# Mutating a minibinder against a Bacillota IDEAL domain-containing protein

The target was an IDEAL domain-containing protein from Bacillota, possibly a single domain of it.

Target sequence: MKDYAIYKNNLYRLNVSNNKLKLISNSNESIKYGFKELKFEQGFVSKVIYIKEVDINEVEMAYKLQYKVIYKEKEFVPWAIGKFILEINKIPLGTNDEKEARNYGFEKMEQFVFKKEVPIEEVDALIEIKEFILEFQNMDEKVARIEQKDIRSYLKNLLE

Starting binder sequence: RRGREVVARFVSPRGRVLRLNREDPPRYYLYLDDRIVKDLPEDMPFDDALDAFVDYMLRNFGR

Structure prediction before any mutation:
């Protein structure tokens, strides 16, 4: 589950820990705006992210991003939503309800854990839910429906 | 450890080594200096495991 912030009219990933707010960027242009470089290795390649600690009064908006998936006219909770789906072409769904798992052809992974990877083309819609957090937590959540034809484009533009 | 692959690695300025490992059956583990420091769910996909690695790195070494 991923947190996000709007800071100076730009969207960033947000890390909240120890009462500190850290913005995360993948763009080296962020150095111009006071972000600091942090390097790590992923596989055999060096990866770089850019970090800026900010105060809550500098943050214009903050939210947690959650998803639901409409599959065969029923709402399911996905295990994860991200750009990886564009590579495997399947959305991983889960349920802890044995009857639901049986009715929708989910595979049992362990007791009360059932999983099904569904081709993107079989998904009716992706439901994006913005749950506002921190000083914004009293705002009503914002819900958007992404129709099947738009799911790939939505994922392509998703900030990770 | 048998069937172990290091999929992400960070070395802190003081020389501490944070690793994200994929081990058999396929499951991710987060190690700091060869000790497991975070319980990751058994069926966590790679992108979520990588997010956990980055989160730990930022909390403990990101200033």
């Amino acid at each position: 589950m991923k947190d996000y912030a709007i800071y100076k009219n730009n969207l960033y990933r947000l890390n909240v820990s120890n009462n500190k707010l850290k913005l995360i960027s993948n763009s080296n242009e962020s150095i111009k705006y006071g972000f600091k470089e942090l390097k790590f290795e992923q596989g055999f390649v060096s990866k770089v992210i850019y970090i800026k600690e900010v105060d809550i009064n500098e943050v214009e908006m903050a939210y947690k991003l959650q998803y639901k998936v409409i599959y065969k006219e029923k709402e399911f909770v996905p295990w994860a939503i991200g750009k990886f789906i564009l590579e495997i072409n399947k959305i991983p769904l889960g349920t802890n309800d044995e009857k639901e798992a049986r009715n929708y052809g989910f595979e049992k992974m362990e007791q009360f854990v059932f999983k099904k990877e569904v081709p993107i083309e079989e998904v009716d819609a992706l439901i994006e839910i913005k749950e506002f957090i921190l000083e914004f937590q009293n705002m009503d959540e914002k819900v958007a429906r992404i129709e099947q034809k738009d799911i790939r484009s939505y994922l392509k533009n998703l900030l990770e | 450890r048998r069937g172990r692959e290091v999929v992400a690695r960070f070395v802190s300025p003081r020389g501490r080594v944070l690793r994200l490992n994929r081990e058999d059956p396929p499951r991710y583990y987060l190690y700091l200096d060869d000790r497991i420091v975070k319980d990751l769910p058994e069926d966590m996909p790679f992108d979520d495991a990588l997010d956990a690695f980055v989160d730990y790195m930022l909390r403990n070494f990101g200033r």

All structures and outcomes here came from computational predictions of the complex, and none was measured.

## Round 1: L58Q

Leu58, on the binder's helix, rested against target Asn15, Ile24 and Ile51, and its backbone hydrogen-bonded to target Lys22. With glutamine there, the modelled interface deteriorated sharply, and the starting design remained the current lead. The variant could not be placed reliably on the target, probably because a polar amide was a poor partner for the isoleucines.

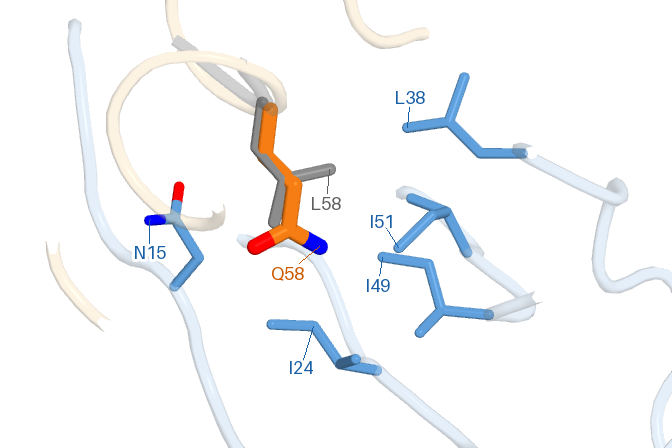
L58Q is laid onto the earlier pose near target Asn15, Ile24 and Ile51, with the old side chain gray, the new one orange and target residues blue. Dashes in these pictures mark polar contacts in a single prediction; the text follows the consensus of the predictions, so the two can differ.

## Round 2: M57W

The neighbouring helix residue, Met57, lay against target Leu38 and Phe40 and was changed to tryptophan. The modelled interface improved greatly, and M57W was carried forward.

Trp57 had the same partners, while elsewhere binder Glu42 no longer sat near the like charge of target Glu110. The indole may have covered the hydrophobic patch better than flexible methionine, but the contacts alone did not explain so large a gain.

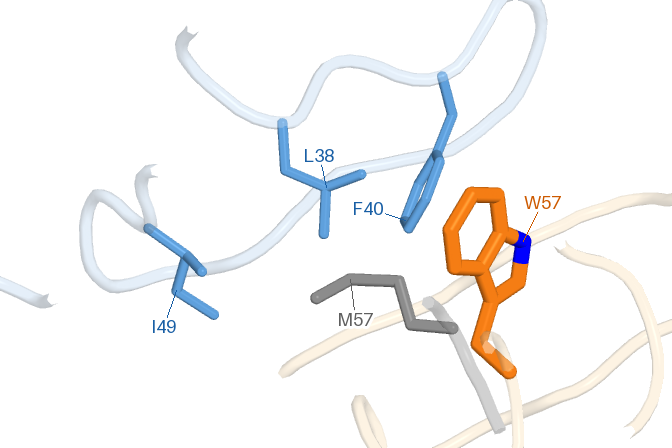
M57W is shown with target Leu38, Phe40 and Ile49.

## Round 3: W57L and G62K

Trp57, on target Leu38 and Phe40, became leucine, and the binder's loop residue Gly62, which grazed target Asn18 and Lys22, became lysine. The pair was expected to make little difference, and neither was kept.

Leu57 touched only Leu38, and Lys62 approached the like charge of target Lys20. The binder also shifted: its Val7 traded backbone pairing with target Ser46 for Gly43, and its Arg9 gained a backbone hydrogen bond and a salt bridge with target Glu41. These gains may have offset the losses.

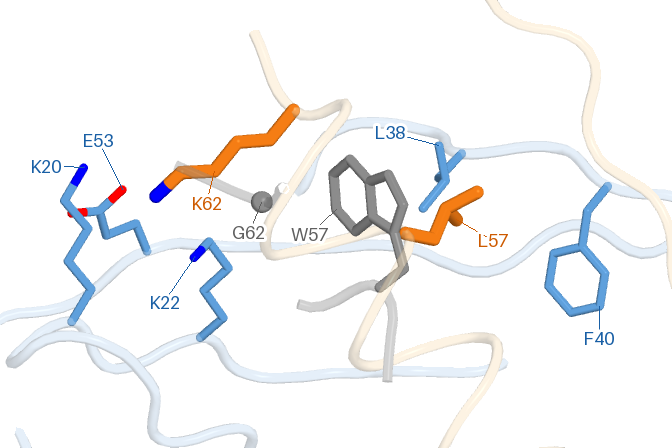
W57L and G62K appear with target Lys20, Lys22, Leu38 and Phe40.

## Round 4: R9L and L50F

Arg9, on the binder's first strand, leaned on target Phe44 and paired with its backbone, while helix residue Leu50 contacted target Lys47 and Ile49. They became leucine and phenylalanine, respectively. The modelled interface improved, and both mutations joined the current lead.

Leu9 kept the Phe44 interactions and added target Gly43. Phe50 kept its predecessor's partners and reached target Val45, which binder Phe53 gave up, and binder Asp43 settled against target Lys115. Better nonpolar coverage of this stretch of the target was a plausible cause, though neither mutation could be credited alone.

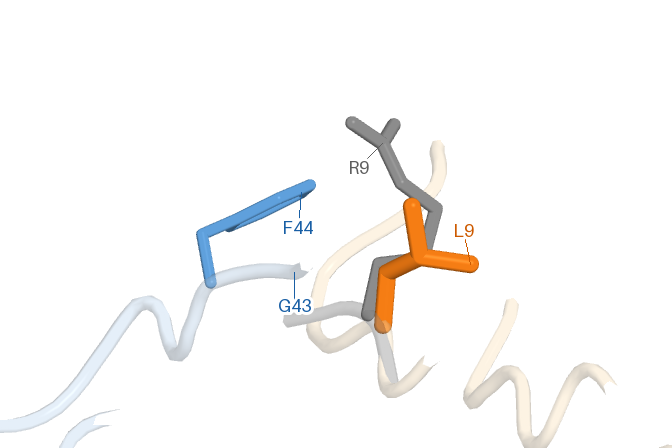
R9L is shown beside target Gly43 and Phe44.

## Round 5: F46W and D55S

On the binder's helix, tryptophan replaced Phe46, which touched target Lys47, and serine replaced Asp55, which formed a salt bridge with target Arg13 and a hydrogen bond with target Asn15. Together they were expected to hurt badly and were dropped.

Trp46 contacted target Ser46 as well as Lys47, but Ser55 only brushed Asn15, and binder Asp51 lost its packing against target Lys2. Removing the carboxylate at position 55 was a likely cost, although the bulkier ring could also have contributed.

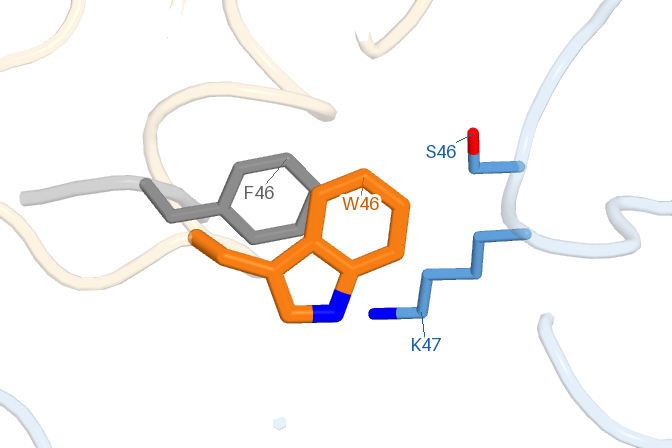
F46W is shown with target Ser46 and Lys47.

## Round 6: L9E

Binder Leu9, which lay against target Gly43 and Phe44 and shared a backbone hydrogen bond with the latter, became glutamate. The modelled interface deteriorated severely, so leucine stayed. No dependable pose emerged. Glutamate can make the same backbone bond, so the trouble probably lay in holding a strongly hydrated carboxylate against an aromatic surface.

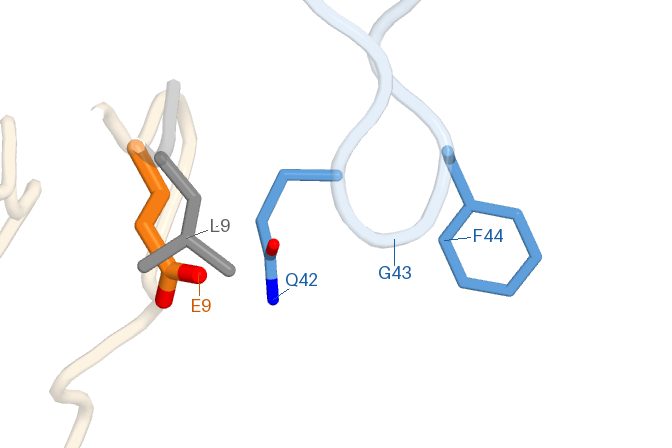
L9E appears near target Gln42, Gly43 and Phe44.

## Round 7: F10L

Next along the binder's strand, Phe10 contacted target Phe40 and was replaced by leucine. The modelled interface was about as good as before, and the current lead kept phenylalanine.

Leu10 reached both Leu38 and Phe40 of the target. The strand pairing also rearranged, with binder Val7 moving from target Ser46 to Val45 and binder Leu9 bonding to target Glu41. A hydrophobic side chain apparently sufficed here, even without a ring.

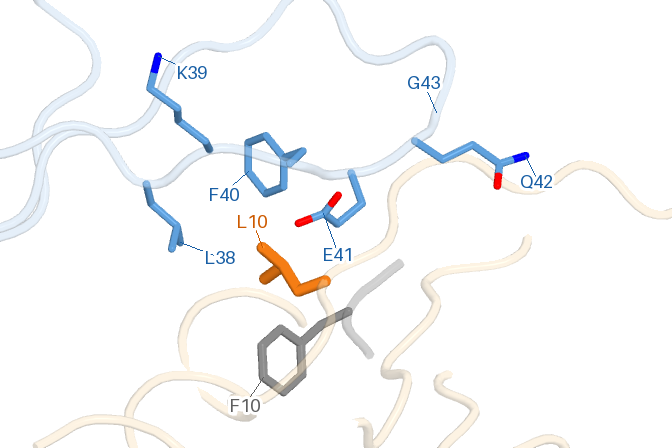
F10L is shown with the target segment from Leu38 to Gly43.

## Round 8: D47S

Asp47, early in the binder's helix, formed a salt bridge with target Lys47. Changing it to serine was expected neither to help nor to hurt, and the mutation was not adopted. Ser47 made only glancing contact with target Lys2 and Glu160. The lost bridge seemed to be worth little, as often happens when water competes well for both charges.

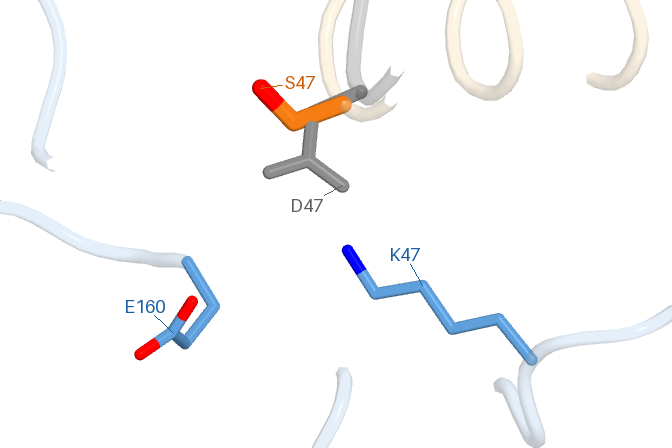
D47S appears with target Lys47 and Glu160.

## Round 9: F53D and D55N

Helix residue Phe53, against target Phe40, became aspartate, while Asp55, the partner of target Arg13 and Asn15, became asparagine. A large deterioration of the modelled interface followed, and both were discarded.

The prediction gave no trustworthy placement for the binder. F53D put a charge at a hydrophobic contact, and D55N removed the charge facing Arg13, so either or both could have been responsible.

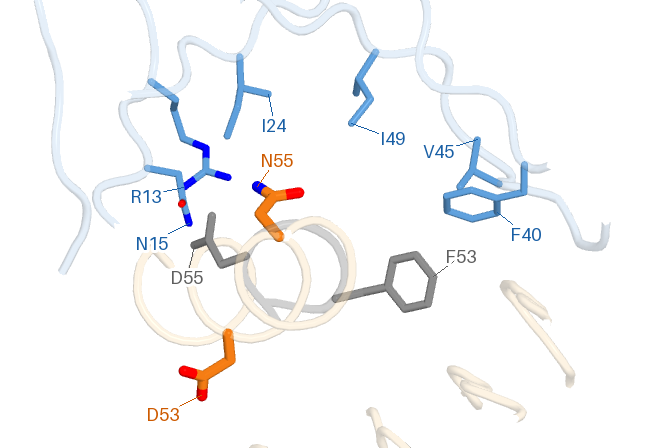
F53D and D55N are laid onto the earlier pose near target Arg13, Asn15, Phe40 and Val45.

## Round 10: D51P

Binder Asp51 nestled against target Lys2 and Arg13, forming salt bridges with them. Proline in its place was expected to hurt greatly, and the current lead stood.

Pro51 scarcely reached Arg13, and binder Asp43 lost its packing and salt bridge with target Lys115. Proline has neither a charge nor the backbone NH that a helix uses for hydrogen bonding, so lost attraction and helix strain were both plausible causes.

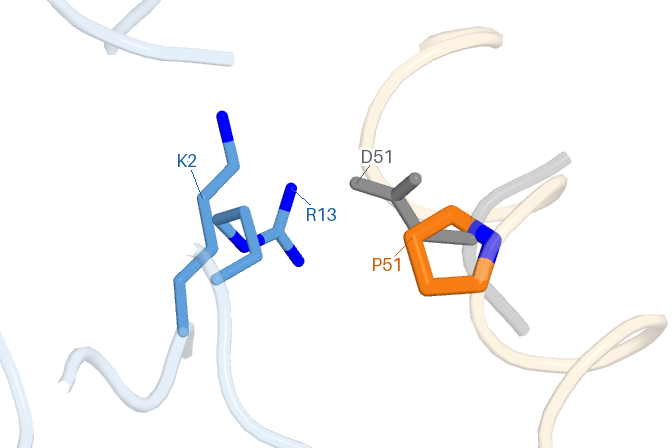
D51P is shown with target Lys2 and Arg13.

## Round 11: D47K

Binder Asp47, still bridged to target Lys47, was changed to lysine. The modelled interface deteriorated markedly, and aspartate was retained.

The new lysine lay against target Glu160 and hydrogen-bonded to its backbone, but it also came close to target Lys2. Elsewhere, binder Leu9 lost contact with target Gly43, and binder Leu58 with target Lys22. Since serine had been tolerated, the added positive charge or length probably mattered more than the missing bridge.

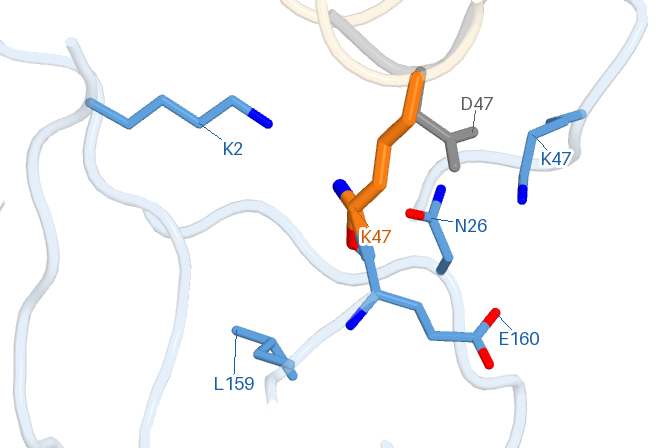
D47K appears among target Lys2, Lys47, Leu159 and Glu160.

## Round 12: F10D

Aspartate replaced binder Phe10, the strand's contact with target Phe40. This was expected to hurt severely and was not kept.

Asp10 found no consistent partner, and the binder moved. Its Leu9 and Phe50 now met Phe40 and its Ala8 bonded to target Gln42, but its Val6 and Val7 lost their hold on target Phe44 and Ser46. Together with the tolerated leucine, this suggested that position 10 needed to be nonpolar.

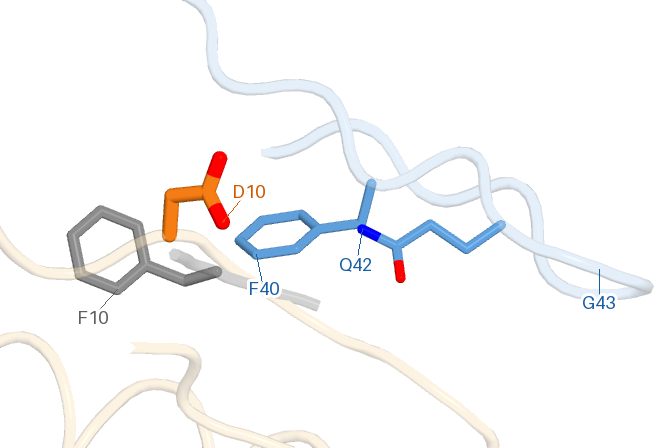
F10D is shown near target Phe40, Gln42 and Gly43.

## Round 13: L58G

Binder Leu58, now resting on target Asn15, Lys22, Ile24 and Ile51, was cut back to glycine. The modelled interface deteriorated drastically, and leucine remained. As with glutamine, no reliable pose was found. Both results pointed to a need for hydrophobic bulk here, and glycine may also have loosened the helix.

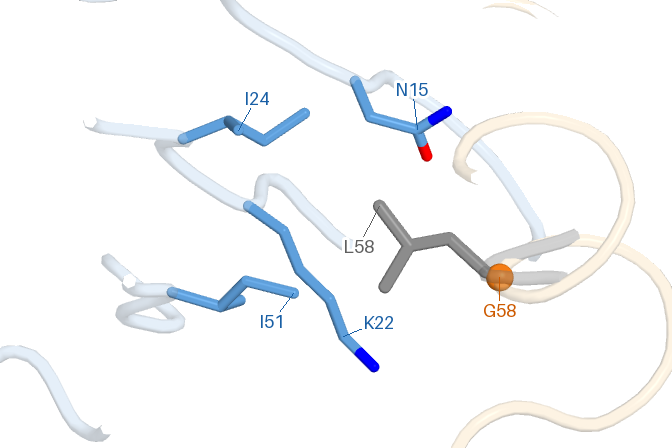
L58G is laid onto the earlier pose beside target Asn15, Lys22, Ile24 and Ile51.

## Round 14: D47F and W57L

Phenylalanine replaced binder Asp47, the partner of target Lys47, and leucine replaced binder Trp57, which covered target Leu38 and Phe40. The combination was expected to hurt a great deal, leaving the current lead unchanged.

Phe47 touched target Lys47 and Glu160, Leu57 kept tryptophan's partners, and binder Asp51 lost its packing against target Lys2. W57L had been tolerated alongside G62K, which cast some suspicion on the bulky residue at position 47, but neither mutation was tested alone.

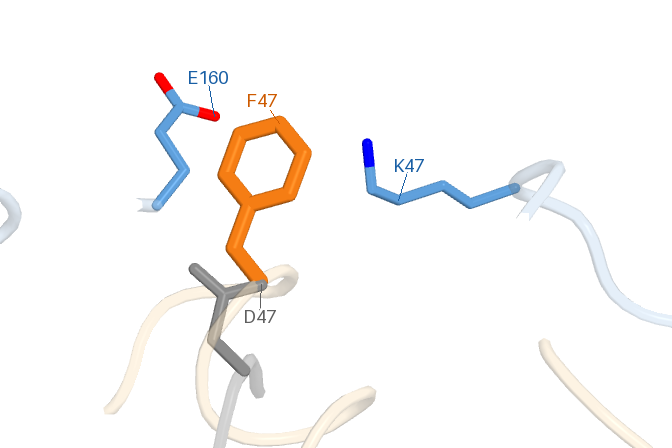
D47F is shown with target Lys47 and Glu160.

## Round 15: E42I

Glu42, in a binder loop, had no lasting contact with the target and was changed to isoleucine. The modelled interface improved, and E42I entered the current lead.

Ile42 lay against target Trp79 and Glu110. Binder Arg27 gained a salt bridge with Glu110, and the backbone of binder Asp43 hydrogen-bonded to Trp79. In exchange, binder Pro41, Asp43 and Leu58 lost packing against target Trp79, Lys115 and Lys22, respectively. A nonpolar side chain probably let the loop settle on the indole without bringing another negative charge near Glu110.

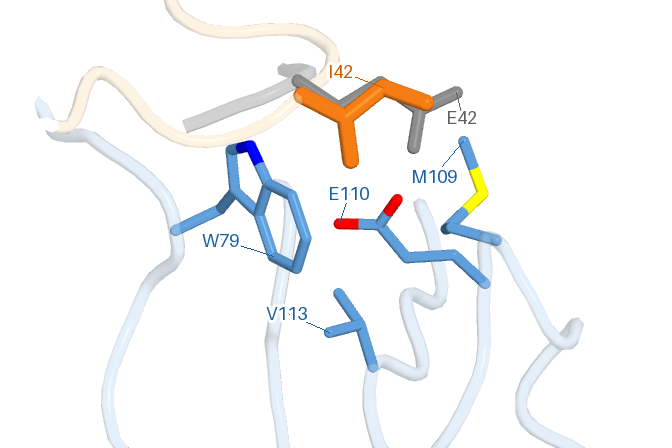
E42I appears with target Trp79, Met109, Glu110 and Val113.

## Round 16: D51P

Proline was tried again at binder Asp51, which still formed salt bridges with target Lys2 and Arg13. Once more the modelled interface deteriorated sharply, and aspartate stayed. Pro51 made only marginal contact with Arg13, although binder Leu58 regained target Lys22. This time binder Asp43 kept its salt bridge, which suggested that the main damage lay at position 51 itself.

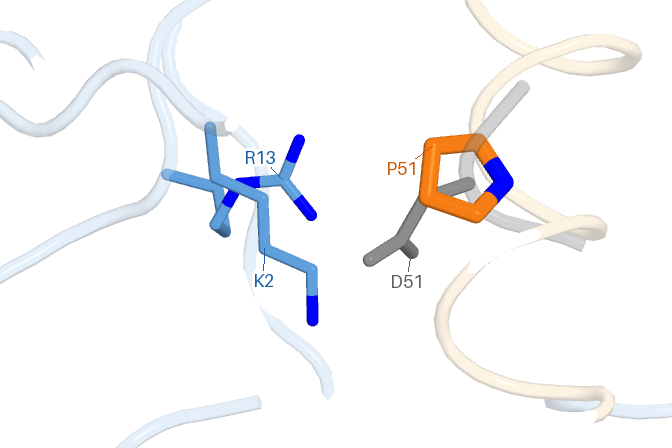
D51P appears beside target Lys2 and Arg13.

## Round 17: L9E

Binder Leu9, still against target Gly43 and Phe44, became glutamate, now with Ile42 present. The mutation was expected to hurt and was set aside.

Glu9 only skimmed target Gln42 and Gly43. Binder Val7 lost its hydrogen bonds to target Ser46, and binder Ala8 its contact with target Val45. The penalty was smaller than in round 6, but the carboxylate seemed to unsettle the neighbouring strand residues too.

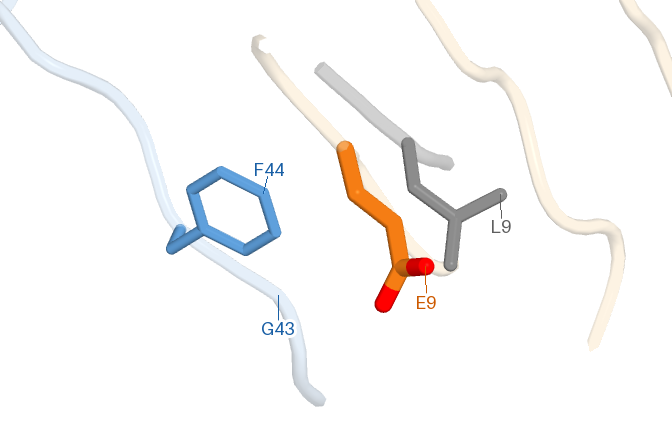
L9E is shown with target Gly43 and Phe44.

## Round 18: L9E and P45N

The same mutation of Leu9, at target Gly43 and Phe44, was combined with asparagine in place of binder Pro45, a loop residue resting on target Ala80 and Phe84. The modelled interface deteriorated greatly, and neither was carried forward.

Glu9 kept the contact and backbone bond with Phe44, yet binder Val7 and Ala8 again lost their partners. Asn45 hardly reached Ala80 and Phe84. The larger drop than with L9E alone in round 17 suggested that proline's nonpolar ring or its rigidity also mattered.

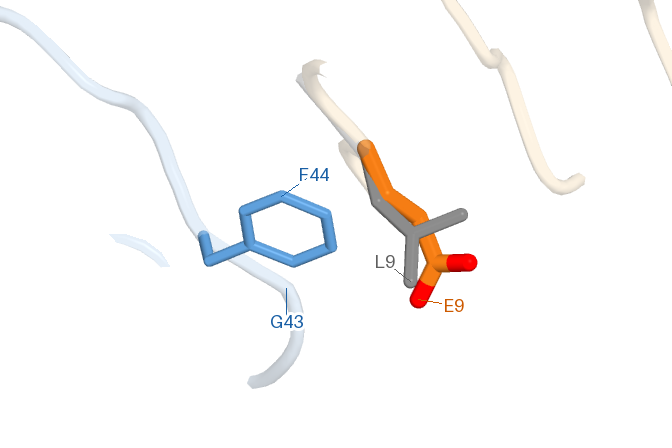
L9E appears next to target Gly43 and Phe44.

## The final design

The best design overall came from round 15 and carried R9L, E42I, L50F and M57W. Its modelled interface was greatly improved over that of the starting design and was predicted with confidence.

Final binder sequence: RRGREVVALFVSPRGRVLRLNREDPPRYYLYLDDRIVKDLPIDMPFDDAFDAFVDYWLRNFGR

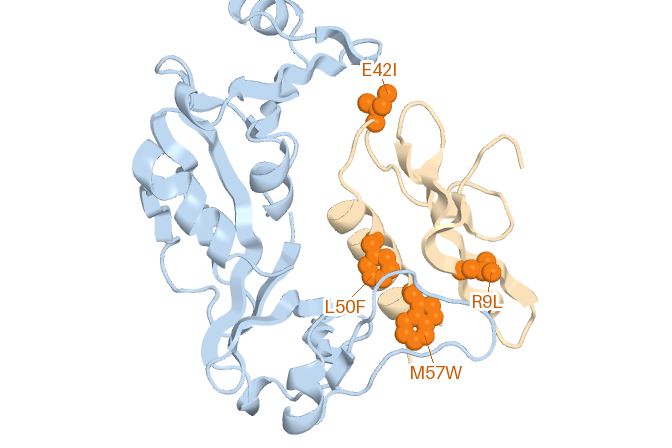
The whole final complex is shown with the target pale blue, the binder pale orange and the side chains that differ from the start as orange spheres.

## What this target wants from a binder

The predictions favored hydrophobic side chains on both the binder's helix and its first strand. Leu58 covered target Ile24 and Ile51, Trp57 met target Leu38 and Phe40, and Phe10 and Phe53 also gathered on Phe40, with leucine an acceptable substitute at position 10. Leu9 and Phe50, favored as a pair, lay against target Phe44 and Val45, respectively. Alongside them, binder Val7, Leu9 and Val11 paired their backbones with target Ser46, Phe44 and Gln42. In the binder's loop, nonpolar Ile42 suited target Trp79, and Pro45 probably suited target Ala80 and Phe84.

The predictions also favored acidic residues facing target Lys2 and Arg13: binder Asp51 and probably Asp55, which was changed only in combination. Position 47 accepted either aspartate or serine.

They disfavored acidic side chains at binder positions 9 and 10, glutamine or glycine at 58, proline at 51 and lysine at 47. Less directly, the paired mutations argued against a charge at 53, a bulky ring at 47, asparagine at 45 and a neutral residue at 55.